# Side-chain replacements in a nanobody against an HMG box protein

The starting design was a nanobody modelled against a mainly helical surface of an HMG box domain-containing protein from *Tigriopus californicus*.

Target sequence: MRDPETLKREILSREPVEPARSPKQLFITDWLLKHKKKKLPDAKLAWKALDRKDKKSWAEKLEPQRQKYIEAYTVFVRALDKEELELYTELKAKRDQEEEAKRANESSDSEDSESSSESDSDSESESD

Starting nanobody: EVQLVESGGGLVQAGGSLRLSCAASGSIFSPFLRRWYRQAPGKQRELVASIFPDGTIKYVDSVKGRFTISRDNAENTLYLQMNSLKPEDTAVYYCWDFYVSSGKFIYWGQGTQVTVSS

Predicted complex (target, then binder):
């Protein structure tokens, strides 16, 4: 009988790493790796400065990474035996519940200011 | 996007029965693992019952022999038959689906209230 805490750590060590959730996030991550002395606000400005063609190219770059992740995640989950699957999915359910609670709190705060910043692309009549 | 909608909750006397349903819509994929969870006031959400990919069913000890999980794959619906209800079964009940091929893997329903009066 395997120790649950040791098994949990072993399972999580095999969990595929989730790629960027959006083209903007992918760009920001890559940009900061290339500009080690720059900070997140600088990367966000650089994203905003990209034209539509460049932003689309980042979306196209993300798509195969997302597909590879889905495939790897599927292989990972299907390789879990029943005991591992039970433990892993309970961990995922707990993490997802915690993330949901955080999002509900932050969404009420961030919608006031950061939505307005992120909607600069809605006003394309601005010289962006 | 997958949406899960629970129904069938309500107020029932101790010893009574309820049948919960969870209708899933919006996915072209079948769920890999399906569960019911419940959350009593002031407590953490807890597992109640699972259907595993091989059809194996597991229950938490406190509901064994009283609750039956089942599914109708043609209607994409999950059920929980709850018999011999006790006041400690009072909770919001949530269905939970785990998809491996969908790109978003975990979905929760909004919950349905079950209240068992003594």

Residues are numbered sequentially along each chain, without an antibody numbering scheme. In CDR1, the nanobody's F32 lay against target V77 and R78. In CDR2, F52, P53 and T56 covered the target's K82, L85 and E86, while D54 and K58 formed salt bridges with target K82 and E86, respectively. From CDR3, W96, F98, F105 and I106 spread over the target from Y69 to K92.

All structures and changes in binding came from computation, not experiment. Each trial made replacements in the parent, the leading design at that point.

## Trial 1: F52→Q

With F52→Q in CDR2, predicted binding was weaker. The phenylalanine had rested against target K82, L85 and E86. Glutamine still touched K82 and hydrogen-bonded to E86 but no longer covered L85, and the nanobody's R35 took over from K58 as E86's salt-bridge partner. A polar bond apparently could not make up for the ring's nonpolar surface. The parent was kept.

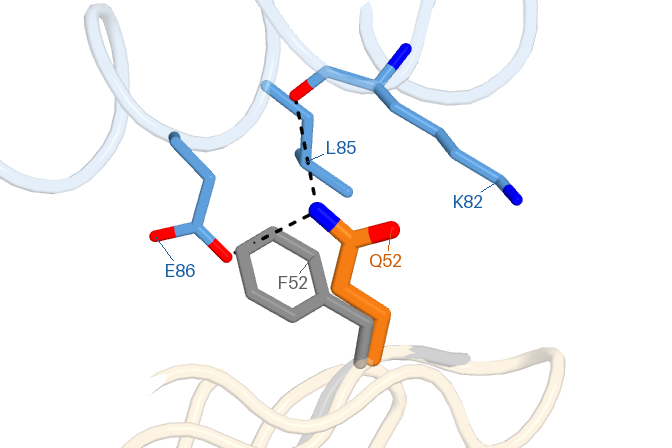
F52→Q near target K82, L85 and E86, with the old side chain gray, the new one orange and target residues blue. Only one of the repeated predictions is pictured each time, with dashes for its possible hydrogen bonds; some don't hold up in repeat predictions, and the text doesn't count them.

## Trial 2: F32→Y and G103→F

Together, F32→Y in CDR1 and G103→F in CDR3 were predicted to be harmless, leaving binding about the same. Tyrosine preserved the contacts with target V77 and R78 and added L85. F103 lay against target R66 and I70, where glycine had only grazed R66. The extra contact brought no evident benefit, and neither replacement was retained.

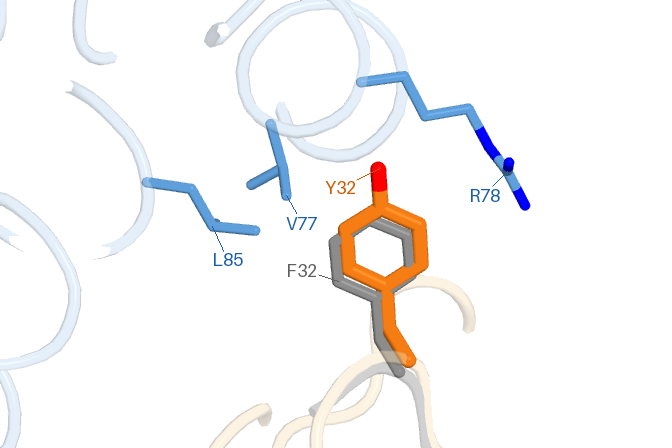
F32→Y beside target V77, R78 and L85.

## Trial 3: R35→K

R35→K in CDR1 was predicted to boost binding. Arginine had only brushed target E86, T89 and E90, whereas lysine hydrogen-bonded to T89 and formed a salt bridge with E90. In the nanobody's framework, Y37 gained a hydrogen bond to target E90, and R45 a salt bridge with target E100. Since the charge was unchanged, lysine's smaller tip probably fitted better. This design became the parent.

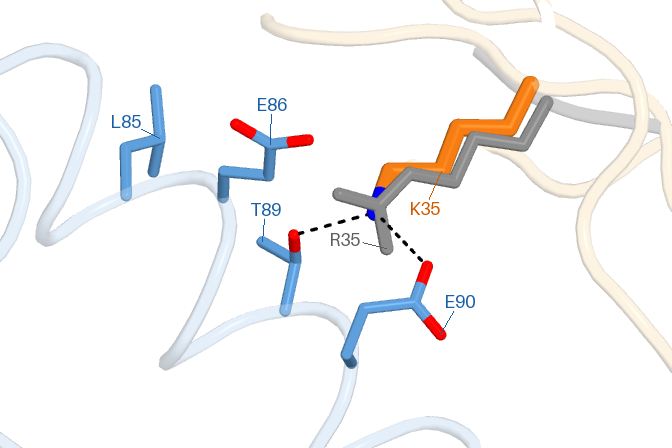
R35→K among target L85, E86, T89 and E90.

## Trial 4: S102→L and K104→Y

Predicted binding grew stronger with S102→L and K104→Y in CDR3. K104 had lacked a consistent partner, but tyrosine settled against target Y73 and K92, hydrogen-bonded to R95 and made a backbone hydrogen bond with R21. L102, like the serine, only skimmed the target. The nanobody's V100 shifted from target T74 to Y73, and F105 left target Y69 and I70. The contacts point to the tyrosine, though neither replacement was tested alone. Both were carried forward.

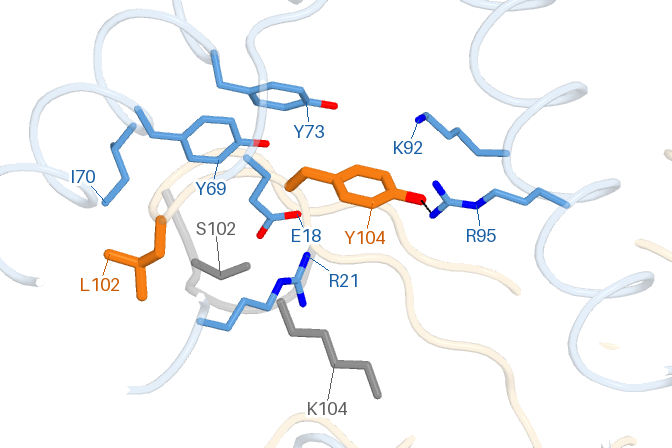
K104→Y and S102→L near target R21, Y73, K92 and R95, with the old binder laid onto the new pose.

## Trial 5: F32→A

F32→A was predicted to be very harmful. The CDR1 ring had covered target V77, R78 and L85, and the alanine variant could not be placed reliably on the target. A methyl group is presumably too small to span that patch. F32 stayed.

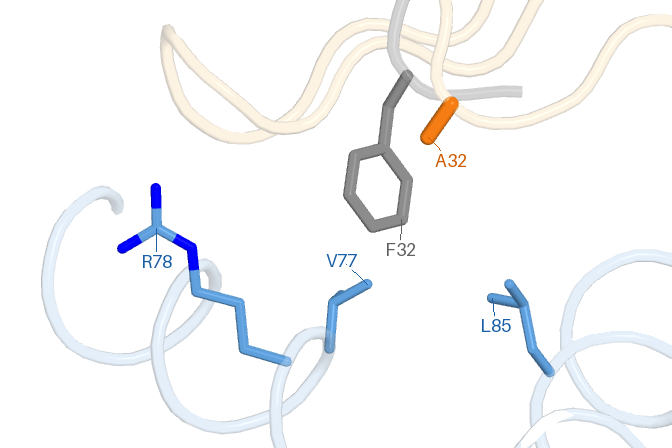
F32→A with target V77, R78 and L85.

## Trial 6: F105→I

The CDR3 replacement F105→I was predicted to be helpful. Phenylalanine had leaned on target R21, while isoleucine made no lasting contact. Elsewhere, the nanobody's S50 gained a hydrogen bond to target E86, and I106 came away from target K92. These contacts do not clearly explain the gain. The variant became the new parent.

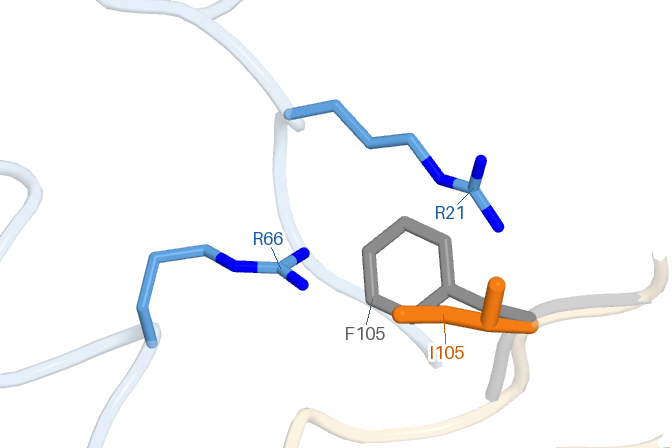
F105→I near target R21 and R66.

## Trial 7: F98→D

Predicted binding was much weaker after F98→D in CDR3. The ring had lain across target Y73, V77 and T89. The variant adopted a different pose, with aspartate forming a salt bridge to target K92 but also approaching the like-charged target D96. A small charged group seems a poor match for the largely nonpolar patch the ring had covered. The parent stood.

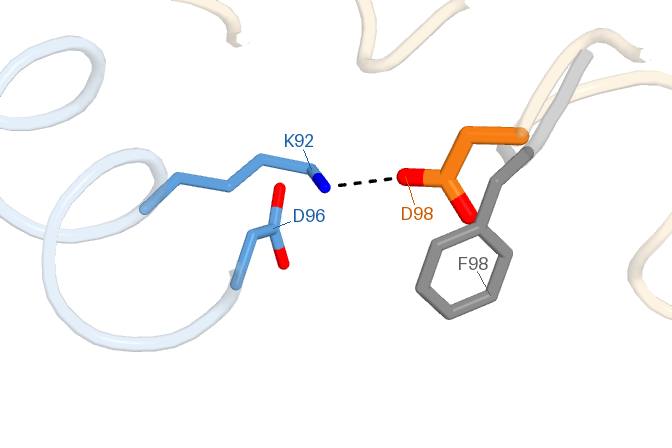
F98→D with target K92 and D96, the old binder laid onto the new pose.

## Trial 8: Y104→D and I106→G

Combining Y104→D and I106→G in CDR3 was predicted to diminish binding sharply. Y104 had contacted target Y73 and K92, with a hydrogen bond to R95 and backbone hydrogen bonds to R21 and Y69. I106 had only grazed target D96. The variant had no dependable pose. Losing the tyrosine is a plausible cause, but glycine may also have loosened the loop. Both were discarded.

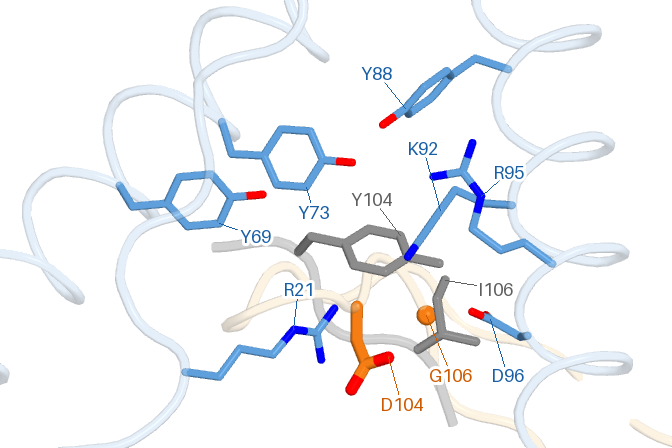
Y104→D and I106→G near target R21, Y69, Y73, K92, R95 and D96.

## Trial 9: K35→Y

K35→Y made predicted binding far weaker. In the parent, this CDR1 lysine formed salt bridges with target E86 and E90 and a hydrogen bond with T89. With tyrosine, no convincing complex emerged. A bulky, neutral ring probably fits poorly between the two acidic residues, and lysine was retained.

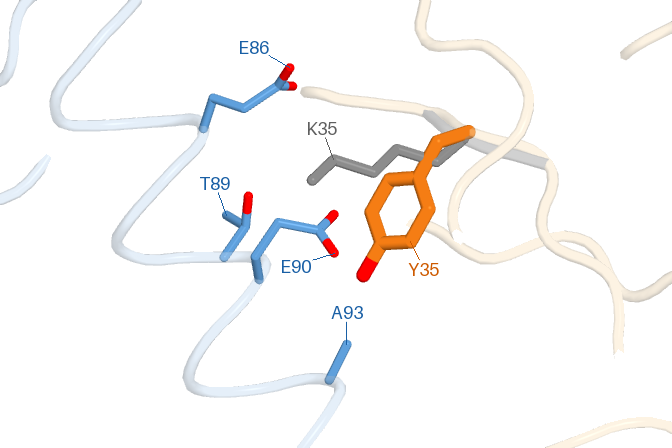
K35→Y among target E86, T89, E90 and A93, with the variant laid onto the earlier design's pose.

## Trial 10: K35→R

K35→R, restoring the starting residue, was predicted to be strongly harmful. Arginine kept the hydrogen bond to target T89 but neither salt bridge. The nanobody's Y37, R45 and S50 also lost interactions with target A93, Q97 and E86, respectively, although V100 gained a backbone hydrogen bond with target T74. As in trial 3, shape appeared to matter along with charge. K35 remained.

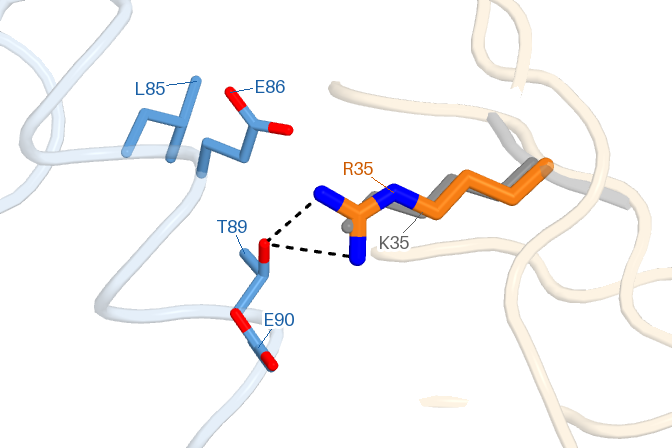
K35→R among target L85, E86, T89 and E90.

## Trial 11: L33→M

The model predicted a large drop in binding for L33→M in CDR1. Leucine had touched target L85 and T89, but methionine reached only L85. Nanobody K35 and S50 lost their bonds to target E86, and F32 left target R78, despite new CDR3 contacts with target I70 and K92. Branched leucine may have held its neighbours in place better than flexible methionine. The parent was unchanged.

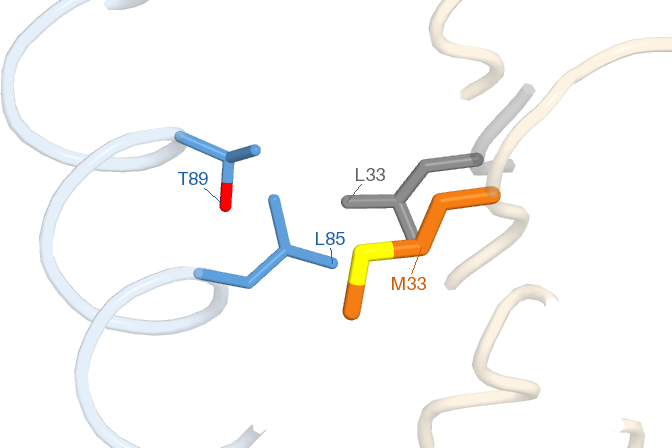
L33→M beside target L85 and T89.

## Trial 12: F32→Y and F98→L

The pair F32→Y and F98→L was predicted to diminish binding. Y32 kept target R78 and L85 but lost V77. L98 lost target Y73 and only brushed V77 and T89. Nanobody V100 and Y104 gained contacts in this region, while framework Y37 and R45 lost some farther along the helix. Y32 had been tolerated in trial 2, which casts suspicion on leucine, but the parent and accompanying replacement differed there. Neither was adopted.

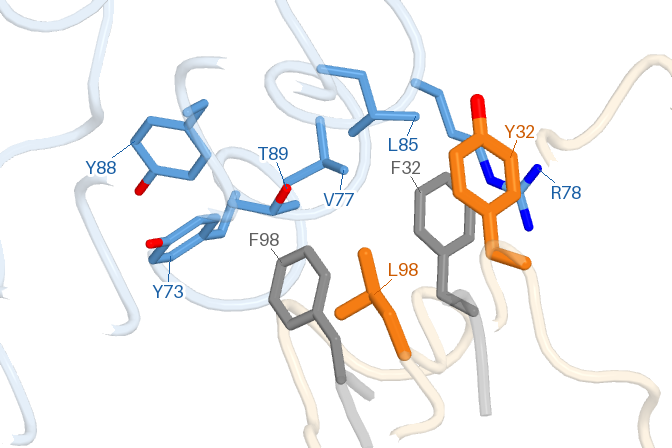
F32→Y and F98→L near target Y73, V77, R78, L85 and T89.

## Trial 13: D54→G

For D54→G in CDR2, predicted binding was much weaker. Aspartate had formed a salt bridge with target K82, and the glycine variant found no trustworthy pose. Removing the charge pair, perhaps along with added loop flexibility, could account for this. D54 was kept.

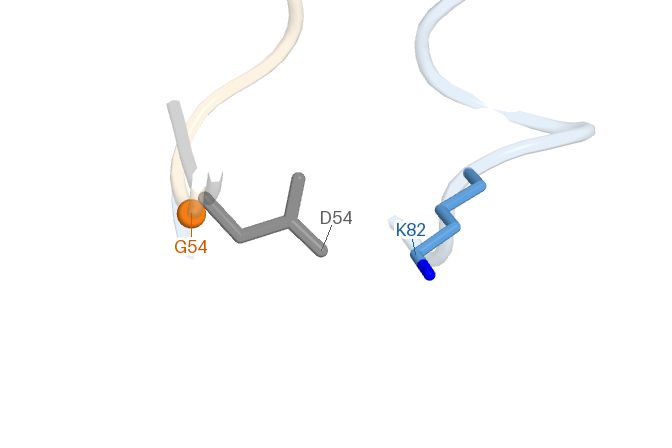
D54→G next to target K82.

## Trial 14: P53→H

P53→H in CDR2 was predicted to do substantial harm. Proline had sat against target L85, whereas histidine had no stable partner. Proline probably supplied both a compact nonpolar surface and a restraint on the loop's shape, and it stayed in the parent.

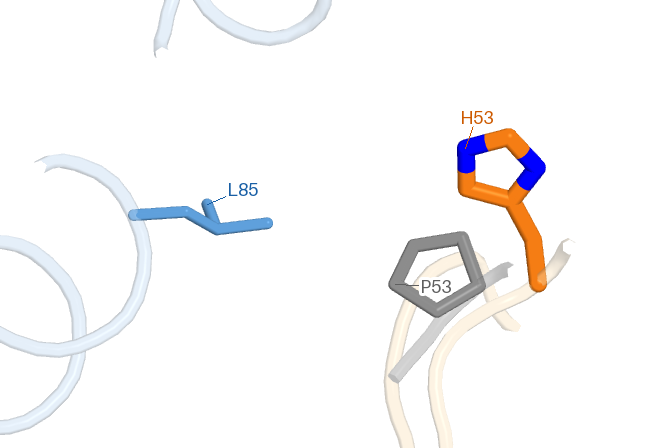
P53→H next to target L85.

## Trial 15: F52→T

With F52→T, predicted binding fell steeply. The CDR2 ring had spanned target K82, L85 and E86, and the threonine variant could not be positioned with confidence. Like the glutamine in trial 1, this suggests that a smaller, polar side chain cannot stand in for the ring. The replacement was dropped.

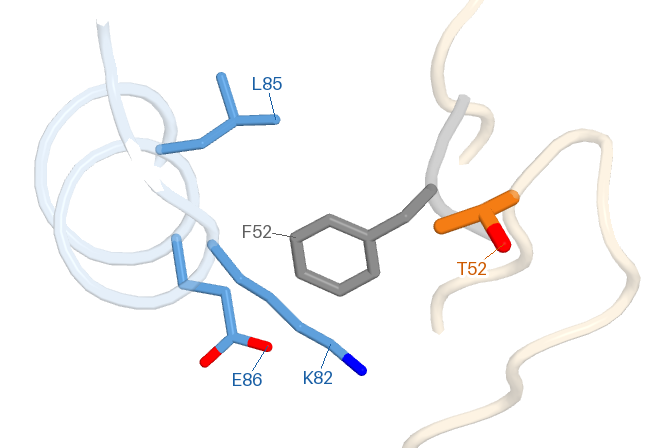
F52→T with target K82, L85 and E86.

## Trial 16: K58→H

K58→H in CDR2 was predicted to diminish binding greatly. Lysine had formed a salt bridge with target E86, and the histidine variant yielded no reliable complex. Histidine is shorter and mostly uncharged at neutral pH, so it probably could not maintain that pairing. The parent was retained.

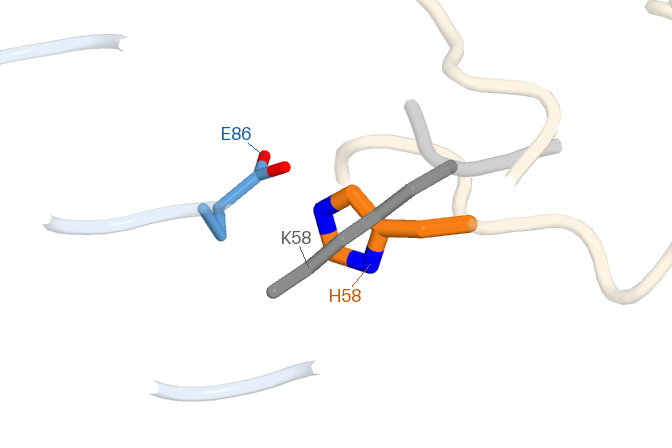
K58→H next to target E86.

## The final design and what the target wants

The best design overall came from trial 6 and carried R35→K, S102→L, K104→Y and F105→I. Its predicted binding was far stronger than the starting design's, with moderate confidence in the modelled interface.

Final nanobody: EVQLVESGGGLVQAGGSLRLSCAASGSIFSPFLRKWYRQAPGKQRELVASIFPDGTIKYVDSVKGRFTISRDNAENTLYLQMNSLKPEDTAVYYCWDFYVSLGYIIYWGQGTQVTVSS

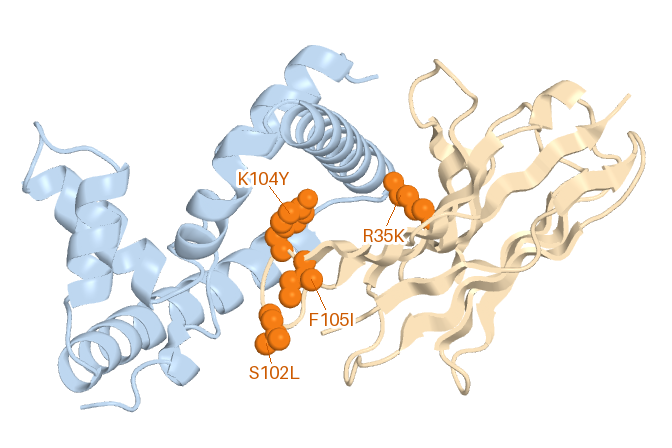
The final complex, with the target pale blue, the binder pale orange and side chains that differ from the start as orange spheres.

The predictions favor broad aromatic side chains on the target's exposed nonpolar surface: nanobody F32 over target V77, R78 and L85, F52 over K82, L85 and E86, and F98 over Y73, V77 and T89. The nanobody's compact L33 and P53 complete the cover of target L85. Tyrosine at binder position 104 appears to suit target Y73, K92 and R95, though it was only changed in pairs, and isoleucine is preferred to phenylalanine at 105.

They also favor precisely placed charges: nanobody K35 between target E86 and E90, K58 at target E86, and D54 at target K82. Framework Y37, R45 and W108 extend the modelled interface along target E90 to E100, but were never varied.

The predictions argue against shrinking the rings at binder positions 32, 52 and 98, removing those charges, or assuming that similar residues, such as arginine for K35 or methionine for L33, are interchangeable.